The target was a STAS/SEC14 domain-containing protein from Bacteroidota.

Target sequence: MKTVFEEDYLICHFDEESKVLHHIWKDKAKGDNFRKGLLKVYDTYIALKKDHPGLHWLADTRKLSVLPLADQQWLDDTWNELLFVQAGVKTHAVIIGDDAFAKYAMEKFKNTMNKRYASQQIKLETFVDEREAYDWFKKLNREG

Starting nanobody, numbered sequentially along the chain: EVQLVESGGGLVQAGGSLRLSCVASGIDDDDAFIAWYRQPPGNERDWVATIILISRQLADSVKGRFTVSRDNAKNTLYLQMNSLEPEDTATYYCWDLLDSIWGQGTLVTVSS

The two are predicted to dock like this:
């Protein structure tokens, strides 16, 4: 696992063995640095994808605070198209907090995205810990 | 405040070329994340190209004919359009991915 960049609000790793681009939100992720952080991870994904087909996307959101409504709308209107259509991410995991609200909100998001982007054949899953996410990616690598 | 101004549109014969410009103001060089979209007459806006820091992405319909570039010294992004076809007729917009701001658009008409 290699750190590819780090900010006060976000660290991004590349795990070549598992084929995972893994970003981790820090508790300072607020305001403009949320969108900029995602776009930097996107830029890194595009750079790595050319040499690593099947590159997986992992987001650890456990320290990410509740987003303002404008950022939630930006995710829906701009980010999801950028990610699943333009970048062509096929396999995406999110690590969430182990509380009932986080689980409910993320399960609804997962089902909506898998349905909305069914033609892109995406697989989006949520987990409460990092080990489960990496076990899932290792399974996908064996099947691919 | 982010403002985007497109230019370079016009009438061109099929097979011809145009270069569109998107001049951005209120953006730092490190924060310029811009996409090009186009809206054919009577249709929705379609994605054409995206420029992020290093990466350049093009829609399949324009790959090999269009390229994107930026000049950070002029805070300007370019869409180079070659081998134009009548189906490329549209109003072309630049879009700021960070602040969700559209430019005013520039019309490209490709005649047979």
């Amino acid at each position: 696992m290699k750190t590819v960049f780090e900010e006060d609000y976000l660290i991004c790793h590349f795990d070549e063995e598992s084929k995972v681009l893994h970003h981790i939100w820090k508790d300072k992720a607020k305001g403009d640095n949320f969108r900029k952080g995602l776009l930097k991870v996107y830029d890194t994904y595009i750079a790595l994808k050319k040499d690593h087909p099947g590159l997986h996307w992992l987001a650890d959101t456990r320290k990410l605070s509740v987003l303002p409504l404008a950022d939630q709308q930006w995710l829906d209107d701009t980010w999801n198209e950028l990610l699943f259509v333009q970048a062509g991410v096929k396999t995406h995991a999110v690590i969430i907090g182990d509380d009932a609200f986080a689980k409910y909100a993320m399960e609804k998001f997962k089902n909506t995205m898998n349905k909305r982007y069914a033609s892109q054949q995406i697989k989006l899953e949520t987990f409460v810990d990092e080990r489960e996410a990496y076990d899932w990616f290792k399974k996908l690598n064996r099947e691919g | 405040e982010v403002q985007l101004v497109e230019s370079g549109g016009g009438l061109v014969q099929a097979g011809g070329s145009l270069r569109l410009s998107c001049v951005a103001s209120g953006i730092d060089d490190d924060d310029a994340f811009i996409a090009w979209y186009r809206q054919p007459p009577g249709n929705e806006r379609d994605w054409v190209a995206t420029i992020i820091l290093i990466s350049r992405q093009l829609a399949d319909s324009v790959k090999g004919r269009f390229t994107v570039s930026r000049d950070n010294a002029k805070n300007t992004l370019y869409l180079q359009m070659n081998s134009l076809e009548p189906e490329d007729t549209a109003t072309y917009y630049c879009w700021d991915l960070l602040d969700s701001i559209w430019g005013q658009g520039t019309l490209v008409t490709v005649s047979s």

Every structure and binding outcome here was computed rather than measured, so take each as an informed guess.

## Step 1: I52F+S55R

Looking at I52F+S55R, the predicted binding verdict was strongly unfavorable. In the binder's CDR2 loop, I52 had rested against target Y42 and D43, while S55 had hydrogen-bonded to D43 and touched target I46. The variant could not be placed reliably, perhaps because two larger side chains crowded this patch. The starting nanobody remained the working design.

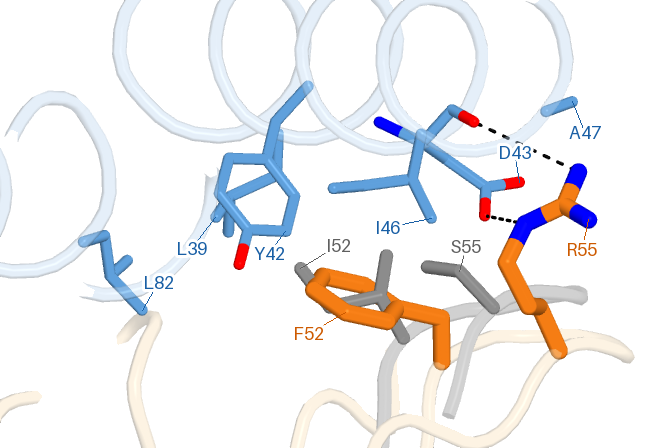
I52F+S55R near target Y42, D43 and I46, with old side chains gray, new ones orange and target residues blue. These views use one predicted model apiece and draw its polar contacts as dashes; the text counts only contacts that most of the models share.

## Step 2: Q57F+S100M

Think of Q57F+S100M as a large predicted downgrade to binding. Q57, in CDR2, had lain against target I46 and hydrogen-bonded to the backbone of target Q86. S100, in CDR3, had only grazed target W74 and T78. No dependable complex emerged, and the pair was dropped. Phenylalanine's inability to make glutamine's hydrogen bond was one possible cause.

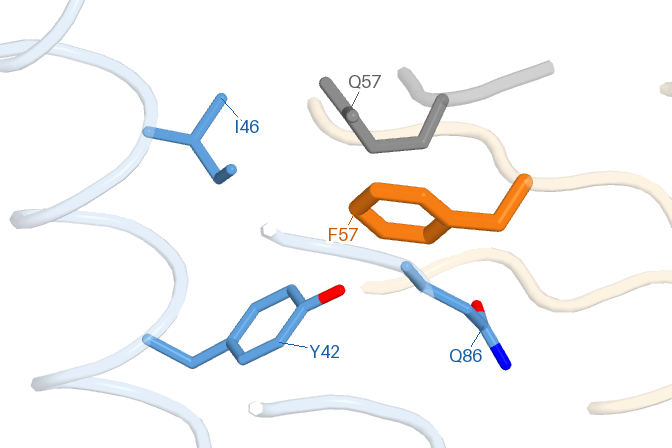
Q57F beside target Y42, I46 and Q86.

## Step 3: L98I

Our calculations indicated that L98I was roughly neutral toward complex formation. This CDR3 residue kept its backbone hydrogen bond to target R35 and its packing against R35 and K36, and it also reached target L39. The two similarly sized hydrophobic side chains seemed interchangeable, and leucine stayed.

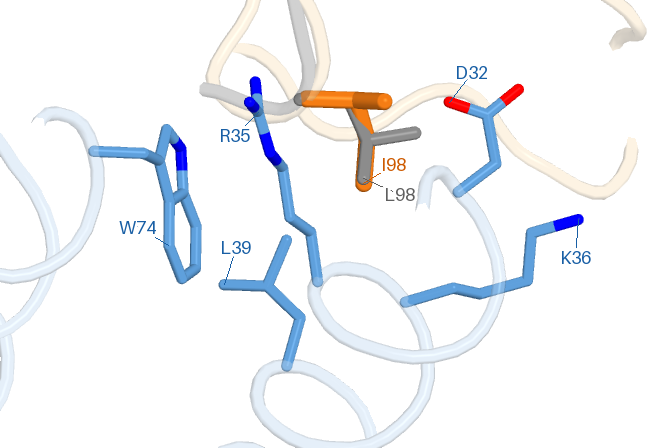
L98I beside target R35, K36 and L39.

## Step 4: D31S+Q57E

With D31S+Q57E, the modelled complex seemed more loosely bound. In CDR1, serine gave up D31's salt bridge and packing with target K36. E57 still touched target I46 but lost the hydrogen bond to the Q86 backbone. Either loss could have outweighed a new contact between binder L97 and target L82. Neither mutation was kept.

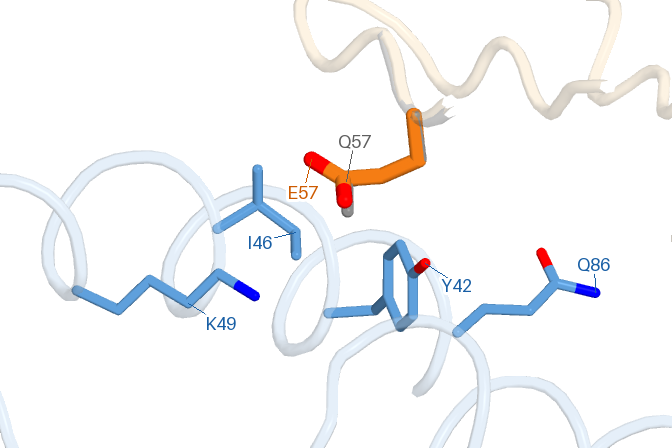
Q57E among target Y42, I46, K49 and Q86.

## Step 5: D99Y+S100L

For D99Y+S100L, the computed binding verdict was neutral. CDR3 position 99 traded a glancing contact with target R35 for one with target D32. Leucine settled against target W74 and T78, which serine had hardly reached. The extra packing brought no net benefit, and the working design stood.

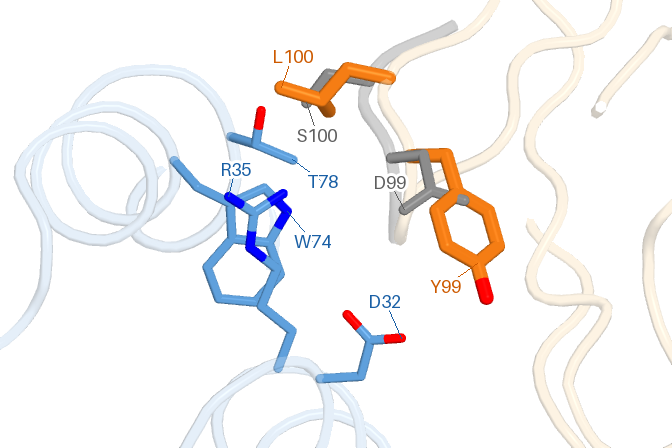
D99Y+S100L near target D32, R35, W74 and T78.

## Step 6: S100T

S100T came out as a neutral mutation for predicted binding. Threonine, larger by a methyl group, leaned on target W74, and binder L97 picked up target L82. Again, added contact was not enough, so serine stayed.

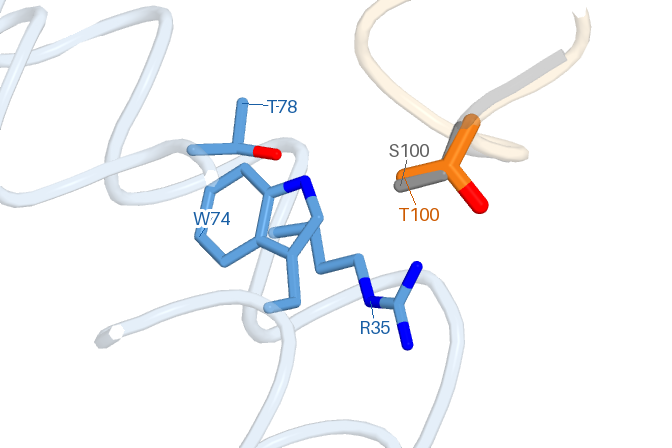
S100T beside target R35, W74 and T78.

## Step 7: S55A

Our calculations indicated that S55A favored complex formation. Alanine gave up serine's side-chain hydrogen bond to target D43, but kept the backbone one and packed against D43 and I46. Binder L53 gained its own backbone hydrogen bond to D43, and L97 met target L82. Removing the hydroxyl may have let the CDR2 backbone settle around the aspartate. S55A entered the working design.

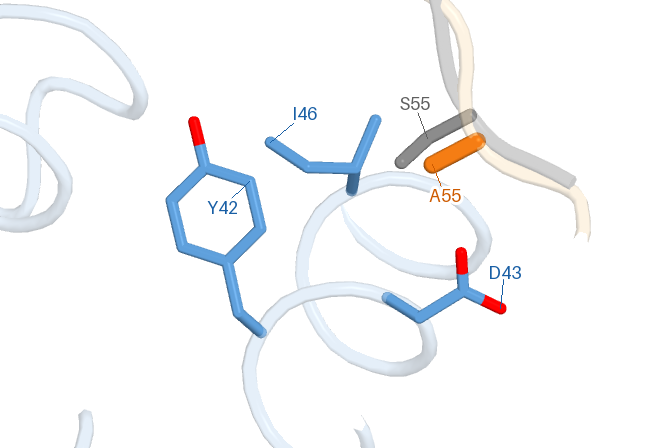
S55A beside target Y42, D43 and I46.

## Step 8: I52L

With I52L, the predicted complex seemed much more tightly bound. Isoleucine had by now been touching target L39, Y42 and D43; leucine exchanged L39 for I46. Binder I54 gained packing against target D43, and L97 against target L39, although T50 lost its hydrogen bond to target Q86 and A55 its packing against D43. Moving the side chain's branch point outward probably improved the fit along the helix. I52L was carried forward.

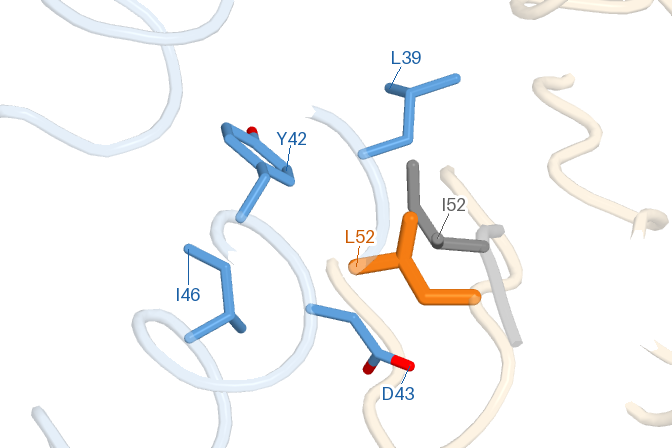
I52L among target L39, Y42, D43 and I46.

## Step 9: S100K

Looking at S100K, the predicted binding verdict was neutral. Where serine had skimmed the surface, lysine lay against target W74 and formed a salt bridge with target D77. But binder D99 now sat near target D32, and repulsion between those acids may have offset the gain. Lysine was not adopted.

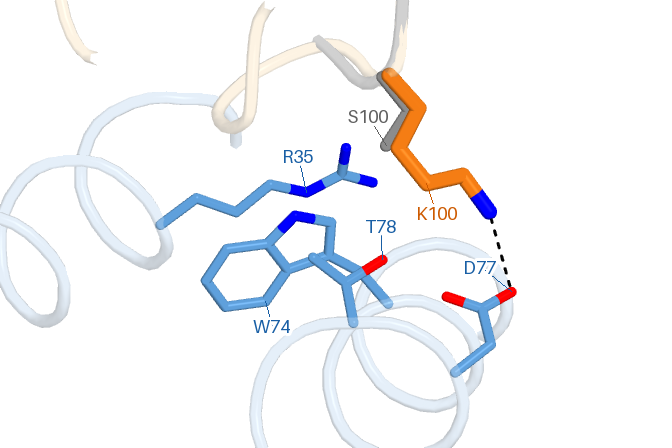
S100K near target W74, D77 and T78.

## Step 10: F33I+L98P

F33I+L98P amounted to a large downgrade in computed binding. Position 33, in CDR1, still touched target L39. Proline kept its L39 contact and the backbone hydrogen bond to target R35, but lost leucine's packing against R35 and K36. The binder's framework residue Y37 also lost a hydrogen bond to target Q86. Smaller side chains may have covered the helix less well, though the blame could not be divided. Both were discarded.

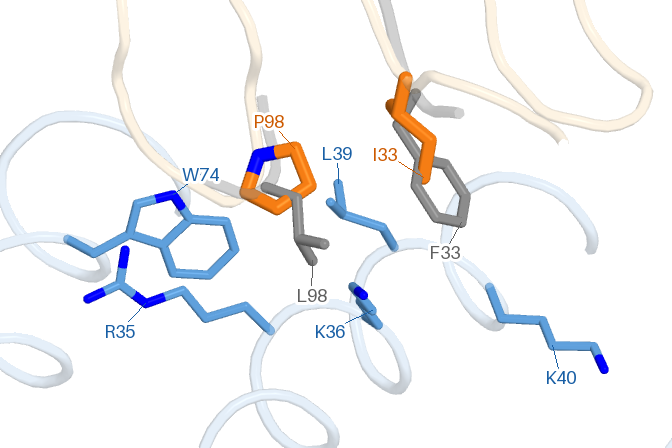
F33I+L98P beside target R35, K36, L39 and K40.

## Step 11: F33G

Our calculations indicated that F33G disfavored complex formation. Without its ring, position 33 no longer held target L39. Binder L52 shifted from target I46 to L39, and T50 regained its hydrogen bond to target Q86. That rearrangement apparently could not replace the aromatic packing, so phenylalanine stayed.

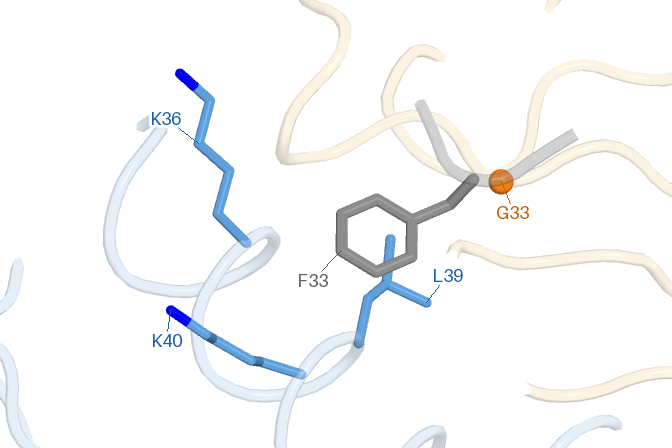
F33G near target K36, L39 and K40.

## Step 12: S100E

With S100E, the modelled complex seemed about as tightly bound as before. Glutamate went beyond serine's faint contacts, resting on target W74 and hydrogen-bonding to T78, but it also approached the negatively charged target D77. Neither charge had made much difference at this position, and the working design was unchanged.

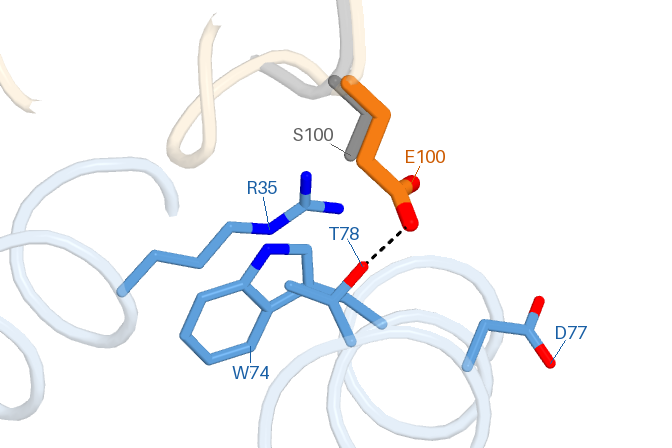
S100E near target W74, D77 and T78.

## Step 13: L52F+L53F

For L52F+L53F, the predicted binding verdict was strongly unfavorable. F52 still met target Y42 and D43 but lost I46. F53 preserved the backbone hydrogen bond to D43, and binder I54 gained target A47. These modest changes did not explain so large a drop. A ring at 52 may have fitted poorly, but it was never tried alone. The pair was rejected.

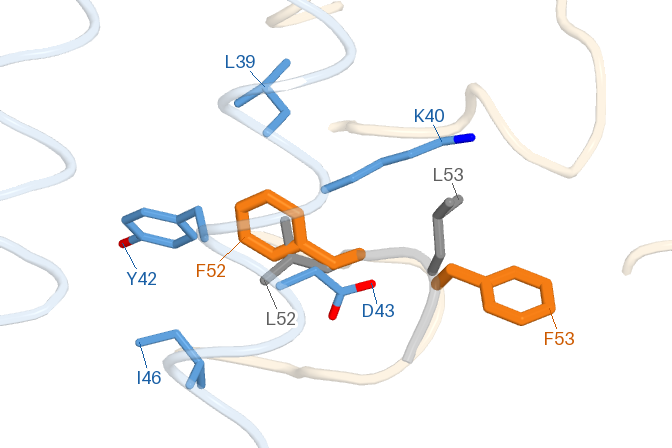
L52F+L53F among target K40, Y42, D43 and I46.

## Step 14: D29M+L53P

Think of D29M+L53P as a predicted upgrade to binding. Position 29, in CDR1, had no lasting target contact before or after. Proline replaced L53's backbone hydrogen bond to target D43 with packing against it. Binder F33 gained target K40, while L52 lost target I46. Proline may have stiffened CDR2 in a useful shape, but neither mutation was tested separately. Both joined the working design.

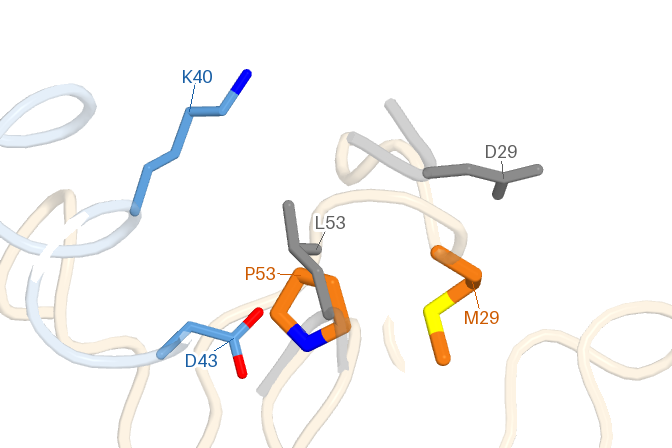
D29M+L53P with target K40 and D43.

## Step 15: L97E+L98D

Our calculations indicated that L97E+L98D strongly disfavored complex formation. L97 had nestled against target L39 and L82, and L98 against target R35, K36 and L39, with backbone hydrogen bonds to W74 and R35 respectively. The variant had no trustworthy placement, plausibly because burying carboxylates against leucines is costly, even with basic residues nearby. The binder's leucines stayed.

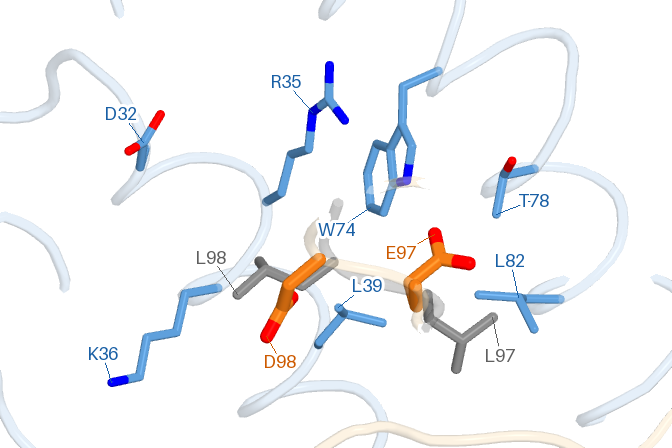
L97E+L98D laid onto the earlier design's pose, near target R35, K36, L39, W74 and L82.

## Step 16: L98F

With L98F, the predicted complex seemed more loosely bound. Phenylalanine kept leucine's contacts, reached target D32 and added a backbone hydrogen bond to target W74, while binder S100 hydrogen-bonded to target T78. The contacts therefore did not explain the decline. The mutation was left out.

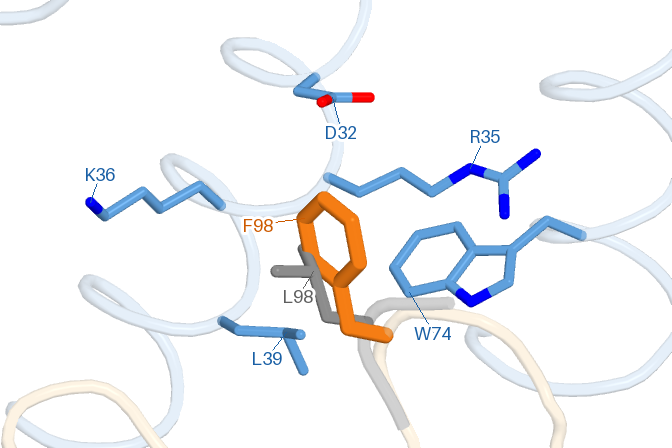
L98F among target D32, R35, K36, L39 and W74.

## The resulting design

The best design overall carried D29M+I52L+L53P+S55A. It was predicted to bind far better than the start, with a confidently modelled interface.

Final sequence: EVQLVESGGGLVQAGGSLRLSCVASGIDMDDAFIAWYRQPPGNERDWVATILPIARQLADSVKGRFTVSRDNAKNTLYLQMNSLEPEDTATYYCWDLLDSIWGQGTLVTVSS

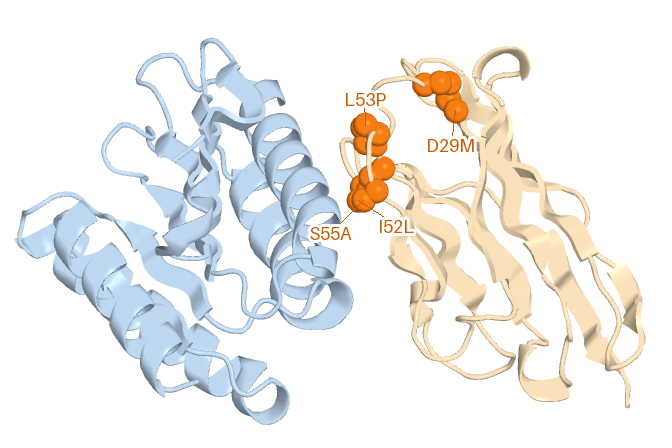
The whole final complex, with the target pale blue, the binder pale orange and the side chains of D29M+I52L+L53P+S55A as orange spheres.

So what did this target want? Around target Y42, D43 and I46, the predictions favored a compact, nonpolar CDR2: leucine at 52, alanine at 55, and backbone hydrogen bonds from 54 and 55 to D43. Proline at 53 was favored together with methionine at 29. Around target L39, they favored an aromatic ring at binder position 33, leucine at 97, and leucine or isoleucine at 98. Polar contacts completed the interface, with binder D31 paired to target K36, and binder Y37, W47 and Q57 hydrogen-bonded to target Q86.

The predictions argued against stripping the side chain from binder position 33 or putting phenylalanine at 98. On the evidence of paired mutations, they also discouraged bulky CDR2 substitutions, acids at 97 and 98, and giving up the polar contacts of 31 and 57. Position 100 tolerated varied chemistry without rewarding it. Throughout, the predictions seemed to favor a good fit over simply adding contacts.